# Side-chain replacements in a nanobody directed at a RICIN domain-containing protein

The target was a RICIN domain-containing protein from Nocardiopsis.

Target sequence: MPPLIPDGVYLISCAGADLSIDLSGGGTRPATPLIGRGPHRGDNQKWEVRNVDGVNGVNEFRLRSVLGAVYVGIGFGRRQPLEAAVQPLPMPWSIEPAGPDLFRIRNPFADQSLSLAGDTEGSRLNLPPWEDGALQKWVFEPA

Starting nanobody, numbered sequentially along the chain: EVQLVESGGGLVQAGGSLRLSCVASGIDVETSFLAWYRQPPGNERDWVATILGSYKDVADSVKGRFTVSRDNAKNTLYLQMNSLEPEDTATYYCWDLSNYIWGQGTLVTVSS

A model of the two together, with the target as the first chain:
Amino acid sequence: MPPLIPDGVYLISCAGADLSIDLSGGGTRPATPLIGRGPHRGDNQKWEVRNVDGVNGVNEFRLRSVLGAVYVGIGFGRRQPLEAAVQPLPMPWSIEPAGPDLFRIRNPFADQSLSLAGDTEGSRLNLPPWEDGALQKWVFEPA
Amino acid sequence: EVQLVESGGGLVQAGGSLRLSCVASGIDVETSFLAWYRQPPGNERDWVATILGSYKDVADSVKGRFTVSRDNAKNTLYLQMNSLEPEDTATYYCWDLSNYIWGQGTLVTVSS
Repeated sequence: MPPLIPDGVYLISCAGADLSIDLSGGGTRPATPLIGRGPHRGDNQKWEVRNVDGVNGVNEFRLRSVLGAVYVGIGFGRRQPLEAAVQPLPMPWSIEPAGPDLFRIRNPFADQSLSLAGDTEGSRLNLPPWEDGALQKWVFEPA
Repeated sequence: EVQLVESGGGLVQAGGSLRLSCVASGIDVETSFLAWYRQPPGNERDWVATILGSYKDVADSVKGRFTVSRDNAKNTLYLQMNSLEPEDTATYYCWDLSNYIWGQGTLVTVSS
């Protein structure tokens, strides 16, 4: 079966706010936070989305920054909900339909869905449980 | 209750080898998303190796020198470290990325 998201470079934008997943300050150091920022289509908002293990892994993807060899992952803090951050580990994420042209981005091994912590510029991304919320739903726009 | 216990660290001369072990309970290493991280003195934790099913990968800085593996019967994750260099000095942690649990670490010191 073909993957739900073709391999490519995308702007990944929140359904519930006019904010895109942004690598804060363009830094590629491990655990650099991910934030929501108004779409400007700069390289720090561009993510290479690649299916894991070919065709049979249709719902699992790595999300690599175009700025370097870092991937959407989990930060080092222990406070729940965990914060999202870039990491050199190429973490797989489940990308699942969450409405018309909307997607959930989930840790495949836990009830942790990539979400904005708030709807304002600079809000952090974190990994709360799935609540079908608009701040947990994403649009993948080819960049 | 998930627990991970690292062992096998110690003092080793540059060029030497060590094998680290991570004994797991409360999870099944065969089906878990597991990783080795290390924390050099005075620095943040850094990814070393990962294993998930048949997928294995190691960081560029240790490629060709470190190998990750597991023994499903012993529910144990391993890190084989060869050709050790002083910059490999760190506390090494086994992490279960699914449950976000890690052990207390095992110290590796590589002397010149």

Nothing was measured in the laboratory; every structure and every effect on binding was a computational prediction.

## CDR1 and the far end of CDR2

The F33M mutant was predicted to bind the target worse than the starting design, which remained the template. In CDR1 of the binder, F33 had rested against target residues L89, M91, P92 and F109. A flexible methionine may have suited this nonpolar patch less than a flat ring, but the mutant could not be placed reliably on the target.

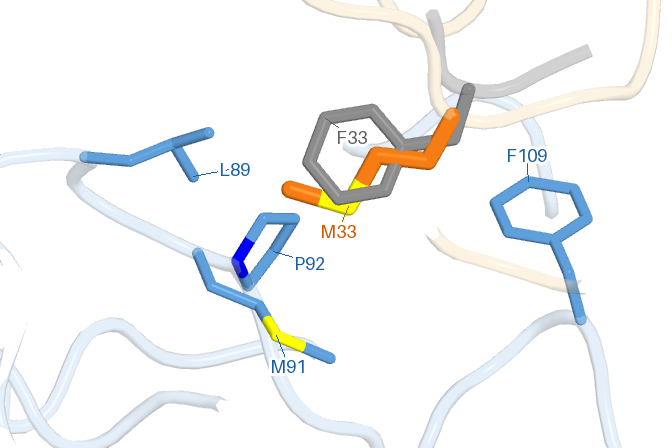
F33M beside target L89, M91, P92 and F109, with the old side chain gray, the new one orange and target residues blue. In every panel, a dashed line is a polar contact in that particular model; the description keeps to bonds found in a majority of the models.

Under D57E, predicted binding was better, and this mutant became the template. In CDR2, D57 had only grazed target P90, whereas E57 also came just within reach of R62. The longer side chain plausibly brought its negative charge nearer that arginine, although the contact was marginal.

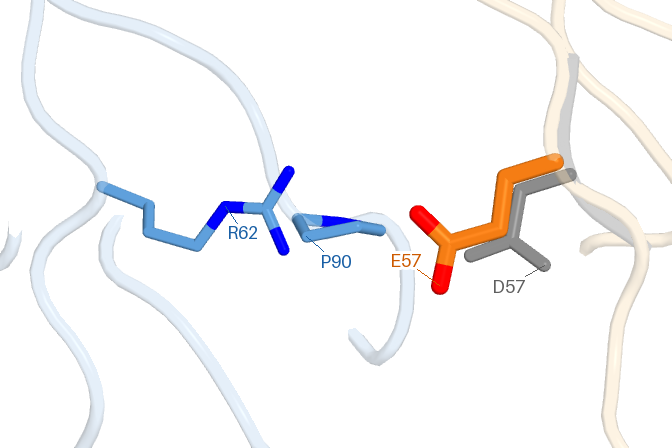
D57E with target R62 and P90.

Together, D28T and F33M were predicted to lower affinity sharply, and the pair was discarded. Binder D28 had made no steady contact, while F33 lay against target P92 and F109. No dependable pose emerged, and the share of each replacement remained unclear.

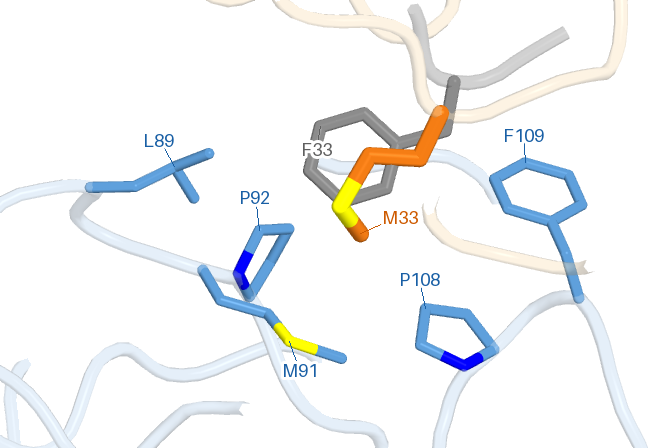
F33M with target L89, M91, P92, P108 and F109.

When the binder was modified through F33L, its predicted affinity fell. Leucine kept the nonpolar character of the ring that had met target P92 and F109, yet the pose was again uncertain. Hydrophobicity alone was apparently insufficient.

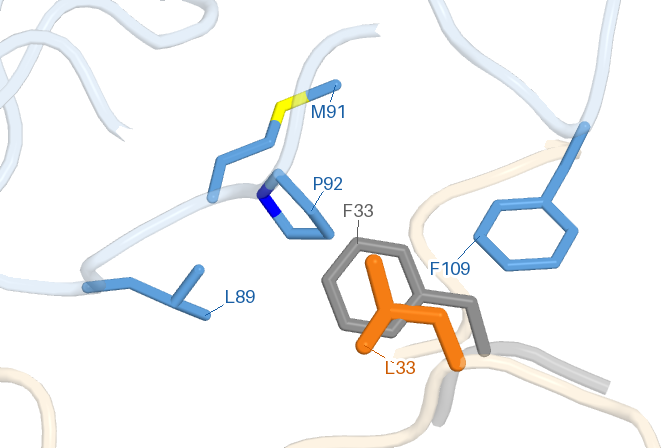
F33L with target L89, M91, P92 and F109.

The F33P mutant was also predicted to bind worse than the template. Proline retained contact with target F109 but lost P92, which binder L52 took up instead. Its small ring probably covered too little of the patch, and F33 stayed.

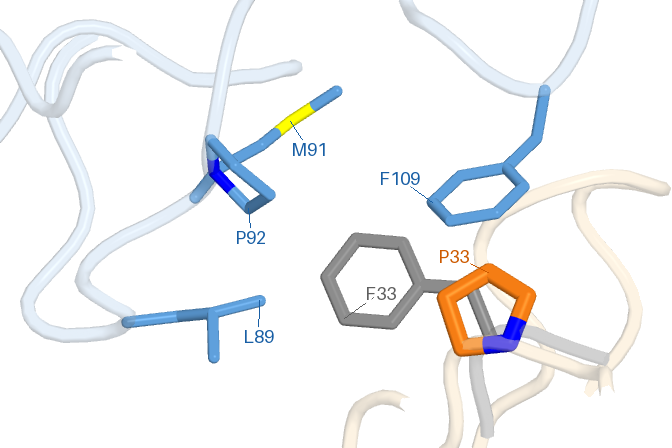
F33P with target L89, M91, P92 and F109.

## The loops around target F109 and L89

Under S98D, predicted binding was far worse, and serine was retained. This CDR3 residue had sat against target F109, and the mutant gave no trustworthy pose. A carboxylate beside an aromatic face may have been costly to strip of water.

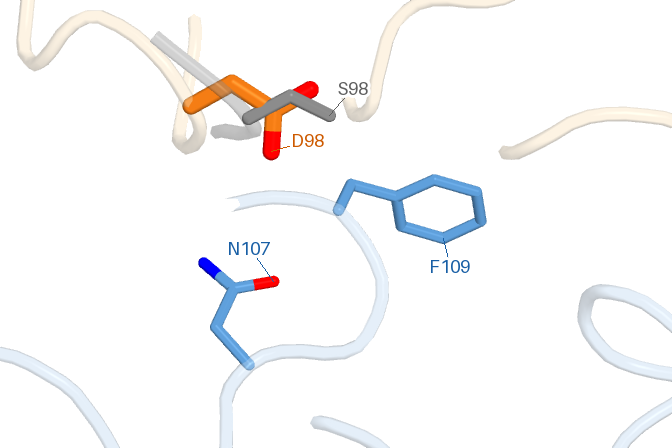
S98D with target N107 and F109.

The combination of D28T and G53R was predicted to boost affinity greatly, and both entered the template. Binder position 28 stayed clear of the target, but in CDR2, R53 lay against target V55 and F109, where glycine had made no steady contact. Binder L52 also reached target V55, and binder S54 formed a backbone hydrogen bond with target G54, while a few contacts elsewhere lapsed, including that of binder F33 with F109. The new contacts pointed to the arginine, though the two replacements were not separated.

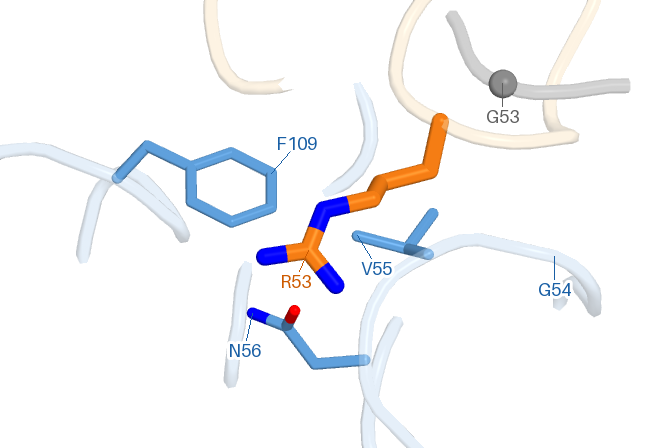
G53R with target G54, V55, N56 and F109.

With L52F and E57N introduced together, predicted affinity fell steeply, and neither was kept. Binder F52 preserved leucine's contacts with target V55, P92 and F109 but lost P108. Neutral N57 gave up the salt bridge that E57 had by then formed with target R62, and the whole pose shifted. Either the added bulk or the missing charge could have been responsible.

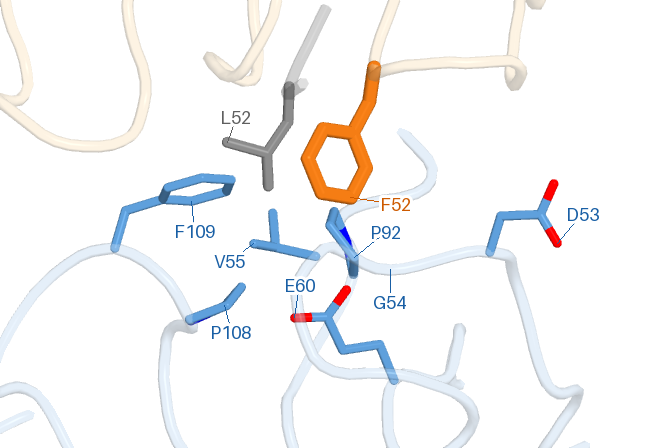
L52F with target V55, P92, P108 and F109.

The R53E mutant was predicted to bind far worse than the template. Glutamate held neither of arginine's contacts with target V55 and F109, and binder S54 lost its hydrogen bond to target G54. A shorter, acidic side chain seemed poorly suited to a region that also contained target E60.

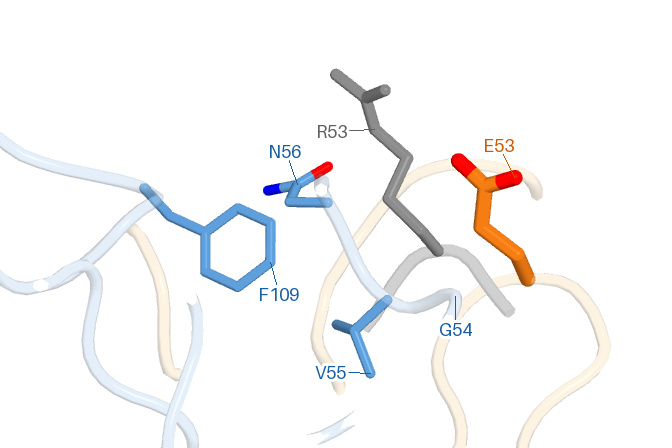
R53E with target G54, V55, N56 and F109.

Under L97W, predicted binding was much worse, so leucine remained in CDR3. Tryptophan kept the contact with target L89 and added I74, but binder W95 parted from target F76, and binder S98 lost a hydrogen bond to target N107. The large indole may have displaced its neighbors.

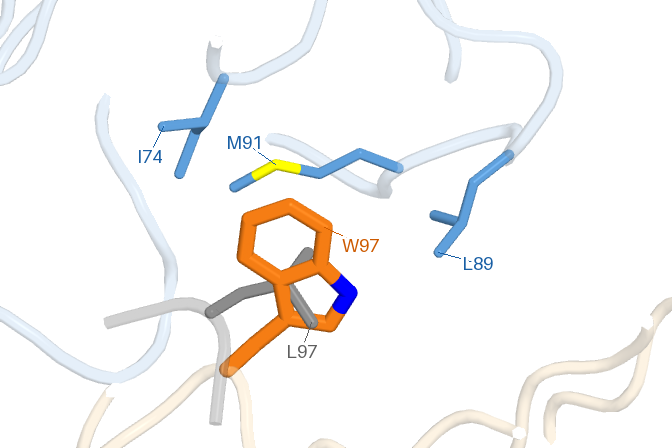
L97W with target I74, L89 and M91.

R53F was predicted to lower affinity severely and was set aside. Phenylalanine still met target V55 and F109 and added N56, while binder S98 lost its hydrogen bonds to target N107 and Q112. Taken with R53E, this suggested that arginine's charge or flexible reach mattered beyond simple packing.

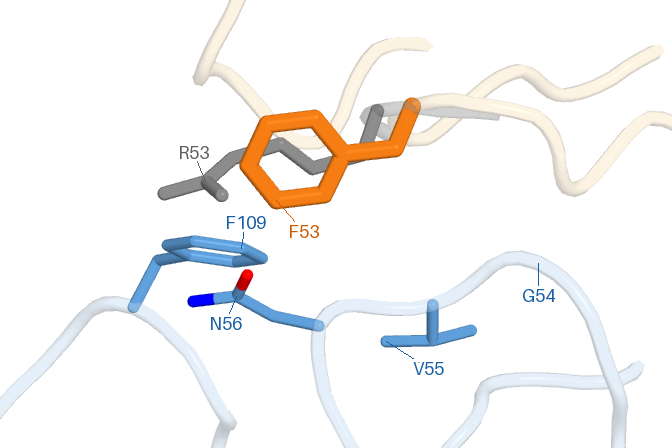
R53F with target G54, V55, N56 and F109.

When the binder received F33Y, its predicted affinity dropped sharply. Tyrosine kept the contacts with target L89, M91 and P92 and added F109, but binder S54 and Y55 both lost backbone hydrogen bonds to target G54. Accommodating the hydroxyl may have pushed CDR2 out of position, and the template kept F33.

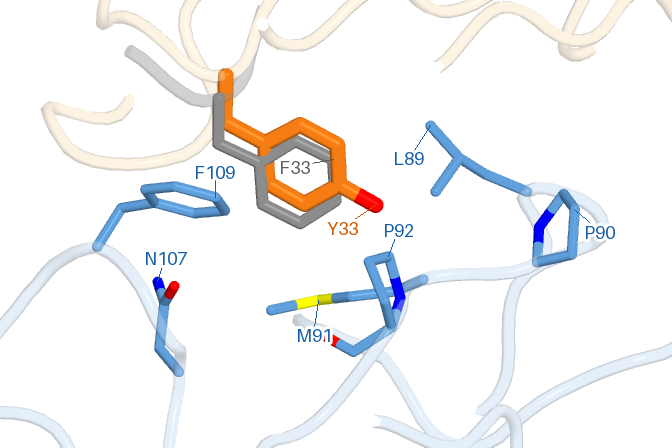
F33Y with target L89, M91, P92 and F109.

The S54D and Y55K double mutant was predicted to bind worse and was not carried forward. Binder D54 no longer engaged target G54. Binder Y55 had lain against target V52, V55 and P92 and hydrogen-bonded to the backbones of G54 and P90, whereas K55 put a positive charge near target R62. Both repulsion and lost contacts were plausible causes.

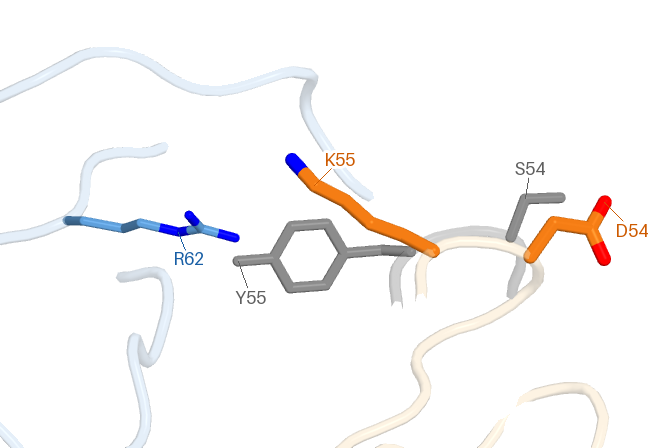
Y55K and S54D near target R62, with the old binder laid onto the new pose.

## The target F76 loop and the adjoining surface

Under Y100G, predicted binding was better, and the mutant became the template. In CDR3, Y100 had lain along target F76, G77 and R78 and hydrogen-bonded to the F76 backbone; glycine merely brushed G77, R78 and L82. Elsewhere, binder F33 regained target F109, framework Y37 hydrogen-bonded to target Q87, and framework E44 formed a salt bridge with target R29, although CDR2 gave up some contacts with target G54 and V55. Removing the ring may have let the framework settle more favorably.

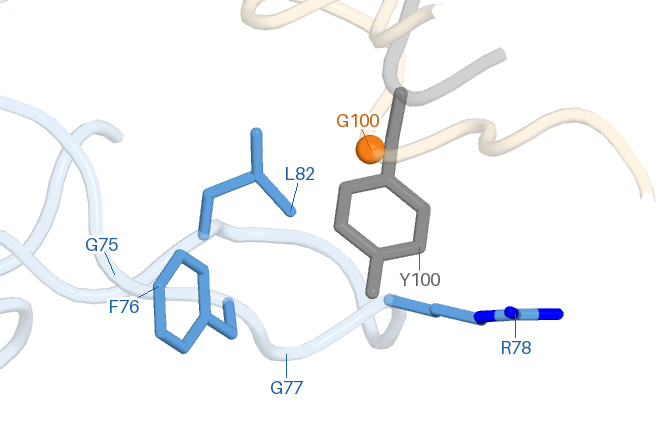
Y100G with target G75, F76, G77, R78 and L82.

A35L was predicted to lower affinity greatly, and alanine was kept. Both side chains at this CDR1 position only skimmed target L89, but in the mutant, binder L97 lost L89, W95 lost target I74, and Y37 lost its bond to target Q87. Leucine probably crowded the surrounding binder residues.

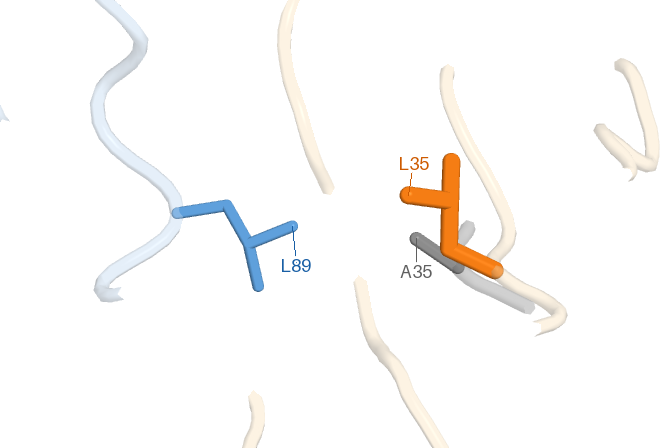
A35L with target L89.

With the binder modified through L52V, its predicted affinity held roughly steady, and the template was unchanged. Valine touched target F109 where leucine had touched P92, and binder Y55 gained a hydrogen bond to target R62. The position appeared to tolerate either aliphatic side chain.

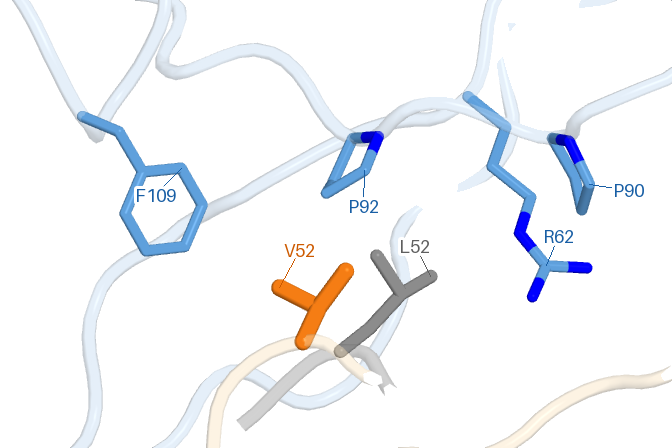
L52V with target R62, P90, P92 and F109.

The Y55Q and S98Y double mutant was predicted to bind worse, and the pair was dropped. Binder Q55 preserved the contact with target V55. Binder Y98 kept the backbone hydrogen bond to target Q112, but exchanged serine's hydrogen bond to N107 for packing against N107 and F109, while binder F33 lost F109. The new ring may have competed with F33, although Y55Q could also have contributed.

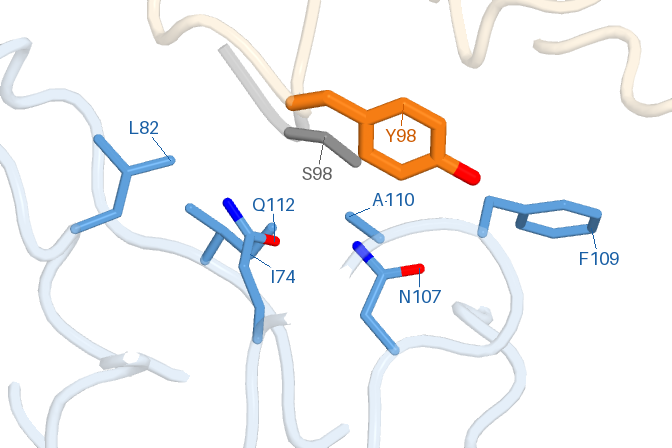
S98Y with target N107, F109, A110 and Q112.

## The interface as a whole

The best design carried D28T, G53R, D57E and Y100G. It was predicted to bind far better than the starting nanobody, with a confidently modelled interface.

Final sequence: EVQLVESGGGLVQAGGSLRLSCVASGITVETSFLAWYRQPPGNERDWVATILRSYKEVADSVKGRFTVSRDNAKNTLYLQMNSLEPEDTATYYCWDLSNGIWGQGTLVTVSS

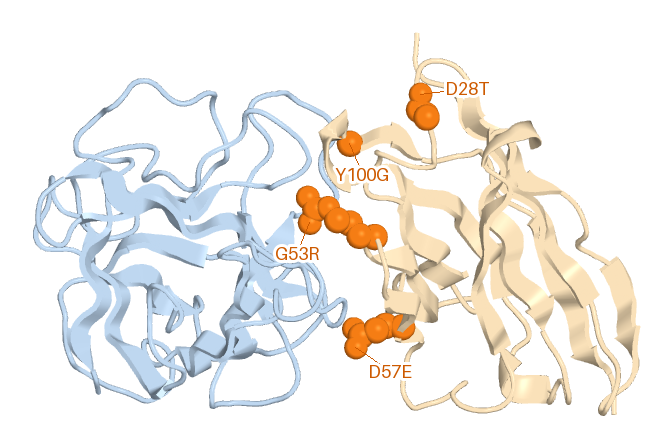
The final complex, with the target pale blue, the binder pale orange and side chains that differ from the start as orange spheres.

The predictions favored a nonpolar center over the target stretch from P88 to P92 and over F109, supplied by binder F33, W47, T50, L52 and L97. Phenylalanine outperformed every alternative tried at position 33, whereas position 52 accepted leucine or valine. Binder Y37, R45, W95 and W102 gathered around target F76, and Y55 lay against target V55; of these, only Y55 was varied, and never alone.

Around this center, the predictions favored long, complementary charges: binder R53 paired with target E60 while resting on F109, binder E57 with target R62, and binder E44 with target R29. Small residues were preferred nearby, with alanine at binder position 35, glycine at 100 and, at 98, a serine hydrogen-bonded to target N107. The features to avoid, by these predictions, were acidic residues at binder positions 53 and 98, phenylalanine at 53, probably a positive charge beside target R62, and extra bulk at 33, 35 or 97, where larger side chains came at the expense of neighboring contacts.